The target is protein GrpE from Lachnospiraceae.

Target sequence: MKKKKTTMFDMGARSMAEKLLPVVDNFERAMLAAPADGEGKAFAEGITMIYNQMTKTLEDLGVKAIDCVGKEFDPNFHNAVMHIEDENLGENVVAEELLKGYMYKDTVLRHSMVKVAN

Starting minibinder sequence: SEAEKLLEELYELYKEAKKMAGKDDEKEMKKIEKFFEKAKKEGPDSSFIAMMKMALKILKLFKKLKKKAEQ

The two are predicted to dock like this:
């Protein structure tokens, strides 16, 4: 099958997505720190709207977050940086997402950083 | 500073999108380039909202260019 400009675009899309992830992480931090009430509420809502448009645009490009919390730990998709014991969770389960991982189509763009329950 | 790092990351993102741009995209690209020229001349804009809006604009440009290439 011949290489086409589409294949070059897919490689460019992956590279672009990799460079964008730190920006998305900054948005997520801003959303978590934003006040729910008061004068800062409109600012927080503006950040959220931009973030939602960004993540939807990323999804349309084939960049999707890895859904990891509550799932079995899988080193193909997750990096375990902490292990904890939790009676309410099964063995080898992702207890917490510390850094959001992403897929580009069928490949891992960035692994999730997670806490794993043993 | 963190604002300077974010501005550098946005510029690298723009450069990737620019590689794919055609003449139809010149007006949009000029707006983006004006943002970076202002930031370079006056120092990084500390407005987080402005940087977020620029990041979204660049991402939407890339999506548009990818669609055009797939036609």
């Amino acid at each position: 099958m011949k290489k086409k400009k589409t294949t070059m675009f897919d490689m460019g899309a992956r590279s672009m997505a990799e460079k964008l992830l730190p920006v998305v992480d900054n948005f997520e931090r801003a959303m978590l720190a934003a006040p729910a009430d008061g004068e800062g509420k409109a600012f927080a809502e503006g950040i959220t709207m931009i973030y939602n448009q960004m993540t939807k645009t990323l999804e349309d490009l084939g960049v999707k977050a890895i859904d990891c919390v509550g799932k079995e730990f899988d080193p193909n998709f997750h990096n375990a940086v902490m292990h904890i014991e939790d009676e309410n969770l099964g063995e080898n389960v992702v207890a917490e997402e510390l850094l959001k991982g992403y897929m580009y189509k069928d490949t891992v763009l960035r692994h999730s950083m997670v806490k794993v329950a043993n | 500073s963190e604002a300077e790092k974010l501005l550098e990351e946005l510029y690298e993102l723009y450069k990737e999108a620019k590689k794919m741009a055609g003449k139809d995209d010149e007006k949009e690209m000029k707006k983006i380039e004006k943002f970076f020229e202002k930031a370079k001349k006056e120092g990084p804009d500390s407005s987080f909202i402005a940087m977020m809006k620029m990041a979204l604009k660049i991402l939407k440009l890339f999506k548009k260019l990818k669609k055009k290439a797939e036609q």

Every structure and outcome here comes from computed predictions, not from measurement.

Q: Binder A55, in helix 3, rests against target F27. Does A to V at position 55 reduce predicted affinity?

A: Yes, predicted affinity seems to decrease, and the starting design remains the parent, the design that receives the next edit. The mutant cannot be placed reliably on the target. Branched valine may be too bulky beside F27.

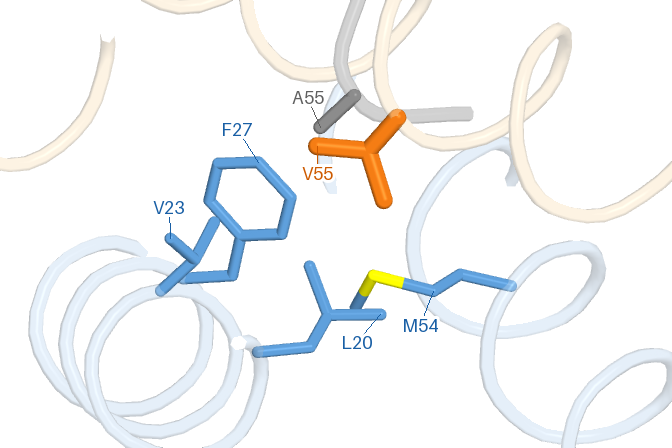
A to V at position 55, with the old side chain gray, the new one orange, and target residues including V23 and F27 blue. Here and below, any dashes link polar atoms that lie close in one sampled model; the text counts only contacts that most of the models share.

Q: Binder L59, in helix 3, touches target L20, M54, T57, L58 and L61. What is the binding outcome of L to V at position 59?

A: Improved binding is predicted, and this mutant becomes the parent. Valine keeps target L20, M54 and T57, while binder E16 loses its salt bridge to target K19 and binder F62 leaves target L61. These losses do not explain the gain, though a shorter side chain may fit more easily.

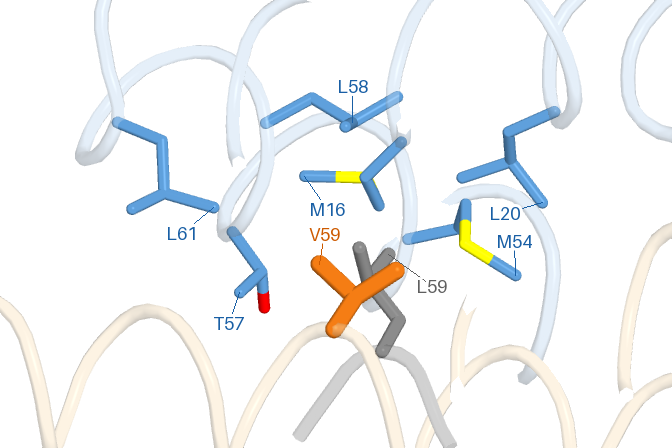
L to V at position 59, near target L20, M54 and T57.

Q: Binder I49 touches target F43, and binder K60 hydrogen-bonds to target Q53. Following I to Q at position 49 and K to H at position 60, how does the mutant compare with the parent?

A: It is predicted to bind worse and is dropped. Its placement is uncertain. Polar glutamine may suit the target's aromatic F43 poorly, but either edit could be responsible.

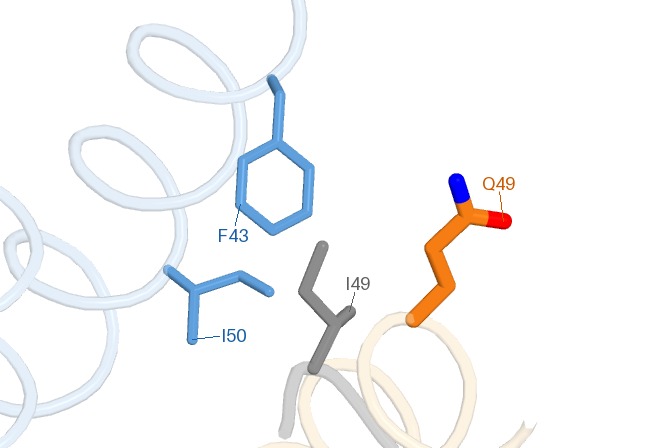
I to Q at position 49, near target F43 and I50.

Q: Binder L6 touches target V23, binder M52 touches target F27, and binder K63 lies against target T57 and L61 while forming a salt bridge with D60. Do L to M at position 6, M to I at position 52 and K to F at position 63 reduce predicted affinity?

A: Yes, predicted affinity seems to fall sharply, so the parent stays. No dependable bound arrangement emerges. Phenylalanine cannot form the salt bridge, a plausible cost, although the edits are not separated.

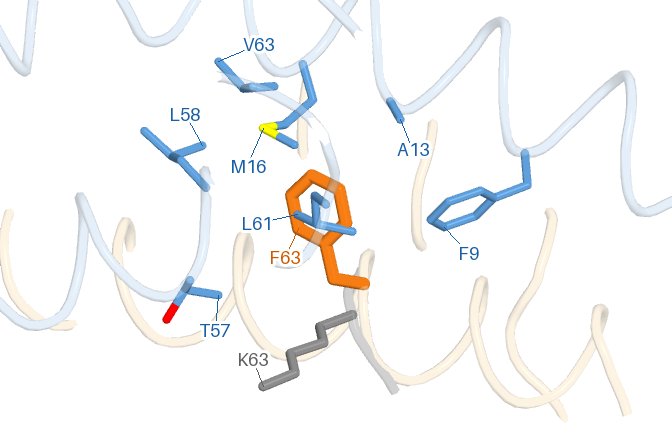
K to F at position 63, overlaid on the parent's pose near target T57, L58 and L61.

Q: Binder K60 hydrogen-bonds to target Q53. What is the binding outcome of K to L at position 60?

A: Improved binding is predicted, and the edit is kept. Leucine gives up the hydrogen bond and leans on target T57, while binder V59 gains target L58. Nonpolar contact with threonine's methyl group may be worth more here than a hydrogen bond from flexible lysine.

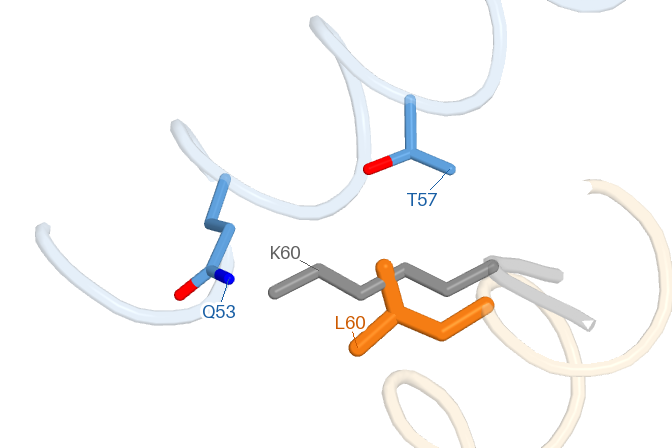
K to L at position 60, near target Q53 and T57.

Q: Binder E9, in helix 1, touches target P22, and binder I49 now touches target F43 and I50. Following E to K at position 9 and I to F at position 49, how does the mutant compare with the parent?

A: It binds worse in the prediction and is set aside. K9 still meets target P22, but F49 trades target F43 for G46, and binder K53 loses target I50. The rigid ring may disturb this patch, though the charge reversal could also matter.

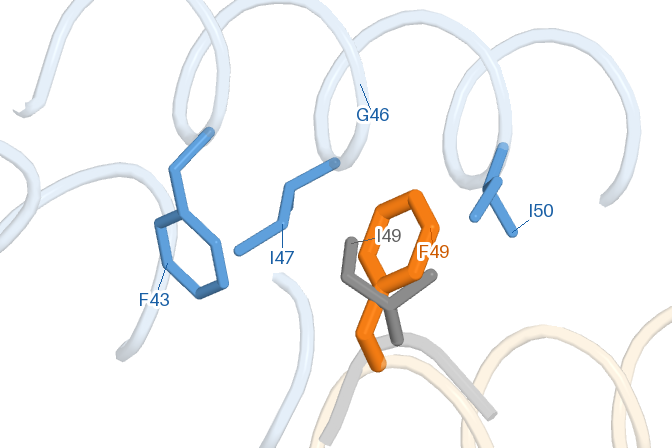
I to F at position 49, near target F43, G46 and I50.

Q: Binder K63 touches target T57 and forms a salt bridge with target D60. Does K to R at position 63 reduce predicted affinity?

A: Yes, predicted affinity seems to decrease, so lysine stays. Arginine preserves both interactions and adds target L61, leaving the decline unexplained by the contacts.

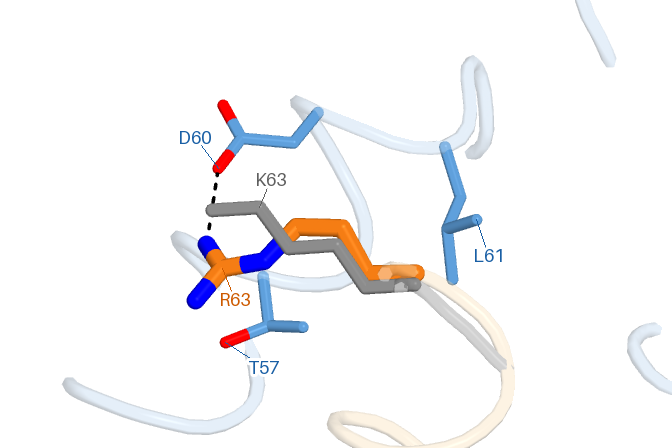
K to R at position 63, near target T57, D60 and L61.

Q: Binder L10 touches target V23, and binder L56 sits among target I50, Q53 and M54. What is the binding outcome of L to M at position 10 with L to Y at position 56?

A: Severely impaired binding is predicted, and neither edit is kept. The modelled complex is unreliable. Tyrosine may be too large and polar for leucine's place, but its effect is not isolated.

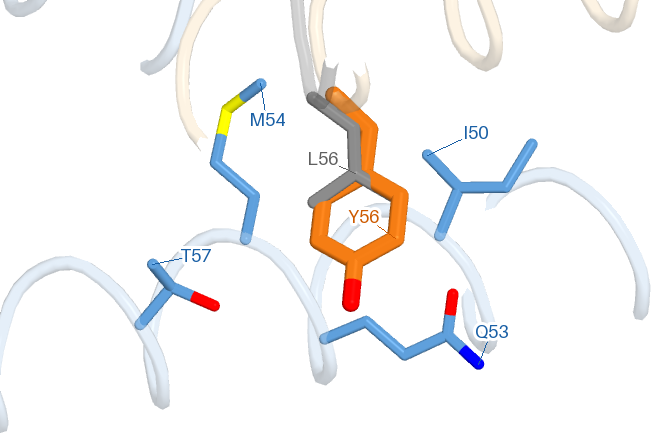
L to Y at position 56, near target I50, Q53 and M54.

Q: Binder L10 touches target V23, while binder E16 touches target M16, hydrogen-bonds to S15 and forms a salt bridge with K19. Following L to N at position 10 and E to D at position 16, how does the mutant compare with the parent?

A: It is predicted to bind far worse and is discarded. It finds no clear seat on the target. Asparagine removes nonpolar surface, and the shorter aspartate may fail to reach glutamate's partners.

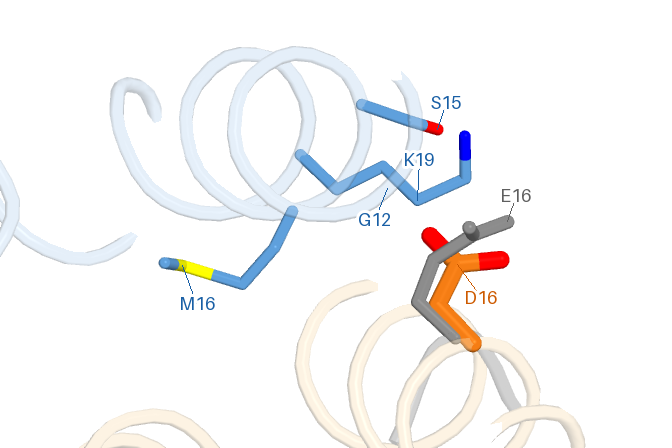
E to D at position 16, overlaid on the parent's pose near target S15, M16 and K19.

Q: Binder L13 touches target M16 and L20, binder K53 touches target I50, and binder F62 touches target M16. Do L to F at position 13, K to L at position 53 and F to L at position 62 reduce predicted affinity?

A: Yes, predicted affinity seems to drop steeply, and the parent stands. The new contacts cannot be assigned with confidence. Reshaping two neighbours of target M16 may spoil the fit, though position 53 could contribute.

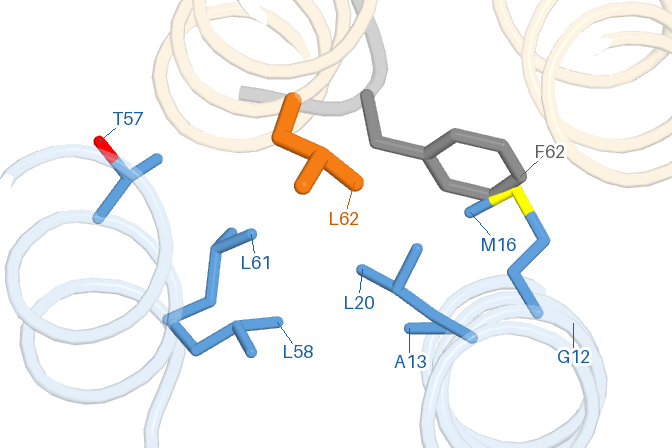
F to L at position 62, near target A13, M16 and L61.

Q: Binder L6 touches target V23 and N26, and binder F62 touches target M16. What is the binding outcome of L to Q at position 6 with F to Y at position 62?

A: Improved binding is predicted, and both edits carry forward. Q6 keeps target V23 and hydrogen-bonds to N26, while Y62 spreads across target F9, A13, M16 and L61. Binder E9 and E12 lose target P22 and K19, respectively. The amide pairing, the broader aromatic contact or both may account for the gain.

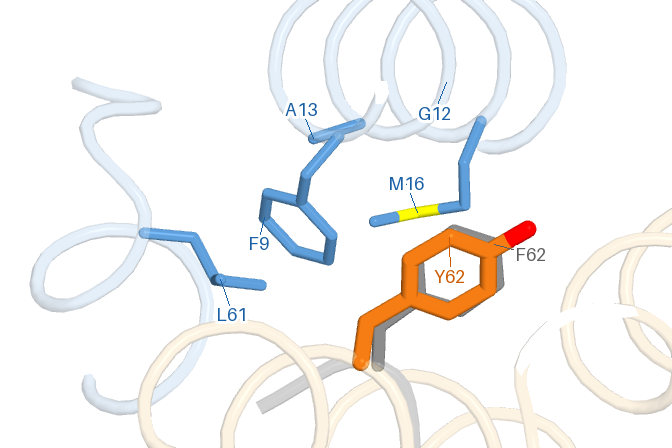
F to Y at position 62, near target F9, A13, M16 and L61.

Q: Binder K66 touches target F9 and L61 and hydrogen-bonds to the backbone of target D60. Following K to M at position 66, how does the mutant compare with the parent?

A: It is expected to bind worse, so the parent stays. Methionine adds target A13 but loses the hydrogen bond, and binder Y62 loses target F9. This suggests that position 66 benefits from a hydrogen-bond donor at its tip.

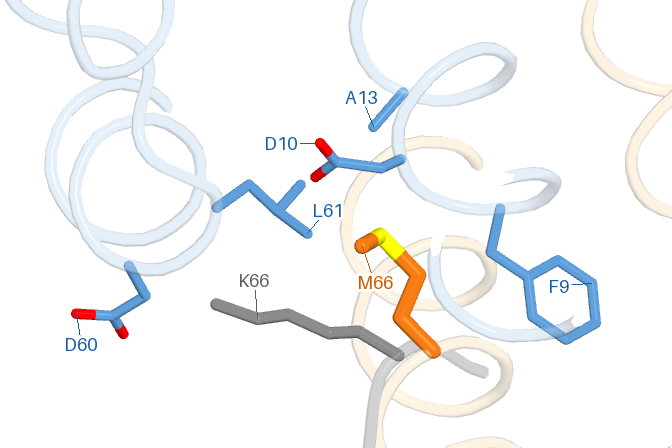
K to M at position 66, near target F9, D60 and L61.

Q: Binder L13, in helix 1, lies against target M16, K19 and L20. Does L to Y at position 13 reduce predicted affinity?

A: Yes, predicted affinity seems to decrease greatly, and leucine is retained. No trustworthy complex emerges. A large ring with a polar hydroxyl probably fits this mostly nonpolar site poorly.

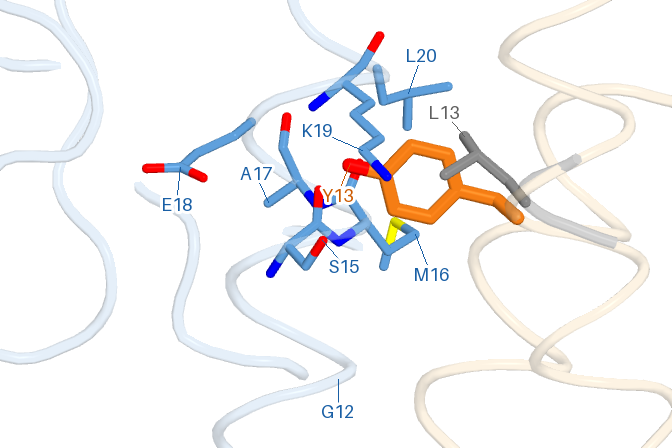
L to Y at position 13, overlaid on the parent's pose near target M16, K19 and L20.

Q: Binder M20 touches target F9, binder I49 touches target F43, and binder K66 meets target F9, L61 and the D60 backbone. What is the binding outcome of M to K at position 20, I to M at position 49 and K to R at position 66?

A: Improved binding is predicted, making this mutant the parent. K20 only grazes target G12, M49 keeps target F43, and R66 preserves lysine's contacts, including the hydrogen bond. Binder M51 replaces F48 against target F27, and binder K63 packs less closely with target D60. No single edit can be credited, and the contacts offer no clear cause.

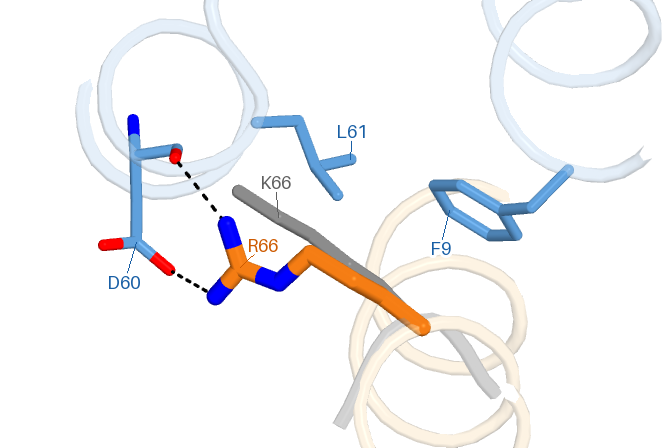
K to R at position 66, near target F9, D60 and L61.

Q: Binder L13 touches target M16 and K19, and binder Y62 covers target F9, G12, A13 and M16. Following L to A at position 13 and Y to F at position 62, how does the mutant compare with the parent?

A: It is predicted to bind much worse and is dropped. Alanine loses target M16 and scarcely reaches K19, whereas F62 keeps tyrosine's partners and binder F48 regains target F27. Lost packing at position 13 seems the likelier cause, though the missing hydroxyl may matter too.

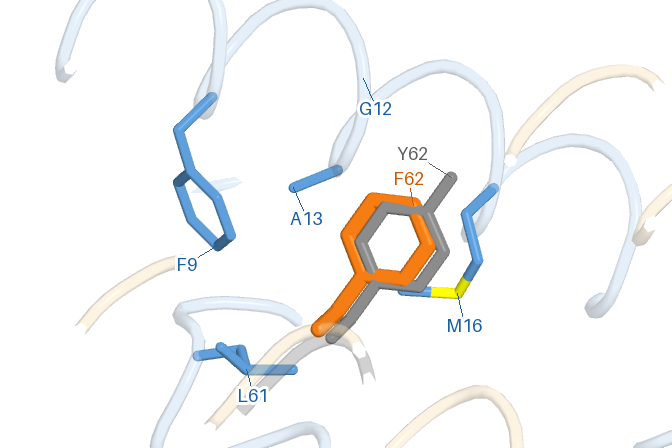
Y to F at position 62, near target F9, G12, A13 and M16.

Q: Binder M54, in helix 3, makes no consistent contact with the target. Does M to L at position 54 reduce predicted affinity?

A: Yes, predicted affinity seems to decrease, so methionine stays. Leucine also lacks a regular partner, yet binder M51 loses target V23 and F27, and binder L65 loses target F9. Binder F48 gains target F27, and binder K63 gains packing against target D60 and L61. The edit may act indirectly, by shifting helix 3.

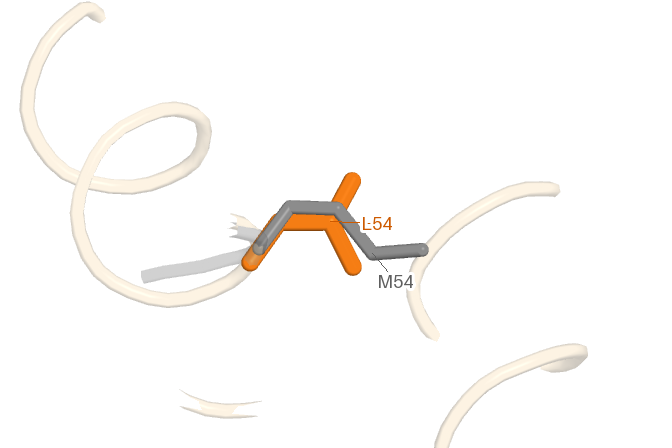
M to L at position 54, with no target residue close enough to draw.

Q: Binder A3 and D45 have no lasting target contacts, and binder I58 just brushes target M16. What is the binding outcome of A to M at position 3, D to L at position 45 and I to V at position 58?

A: Impaired binding is predicted, and the parent is kept. M3 still has no partner, V58 still brushes target M16, and L45 gains target F43. These contacts do not account for the decline.

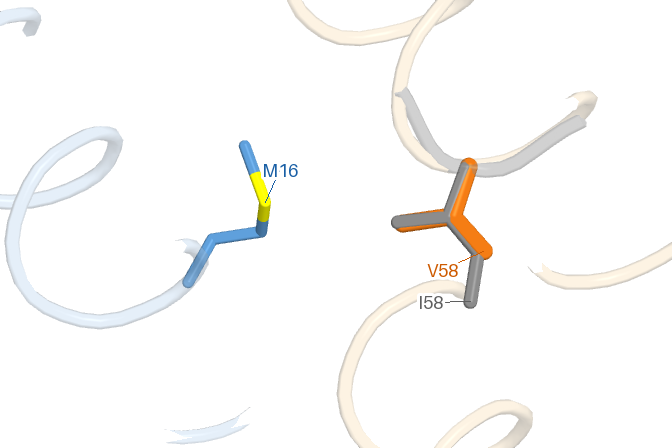
I to V at position 58, near target M16.

The best design overall carries Q6, K20, M49, V59, L60, Y62 and R66. Its interface is confidently modelled, and it is predicted to bind far better than the start.

Final sequence: SEAEKQLEELYELYKEAKKKAGKDDEKEMKKIEKFFEKAKKEGPDSSFMAMMKMALKIVLLYKKLRKKAEQ

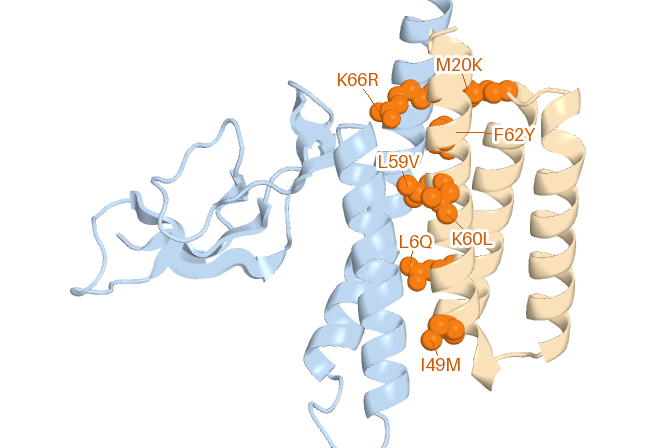
The final complex, with the target pale blue, the binder pale orange and side chains that differ from the start as orange spheres.

The predictions favor a largely nonpolar face on binder helix 3. Binder F48, M49, M51, M52 and a small A55 cover the target patch around F27, F43 and I47, while binder L56 and a compact V59 follow the target helix from I50 to L58. Leucine is preferred to lysine at position 60. Further along, the favored binder has an aromatic Y62 against target F9 and M16, K63 paired with target D60, and a long hydrogen-bond donor at position 66. On helix 1, it has leucines at positions 10 and 13 against target V23 and M16, and Q6 bonded to target N26. The support for Q6, M49, Y62 and R66 comes only from combined edits.

The predictions argue against tyrosine at binder position 13, leucine at 54, valine at 55, arginine at 63 and methionine at 66. Less directly, combined edits caution against shrinking binder L13, making L10 polar, or placing aromatic rings at positions 49, 56 and 63.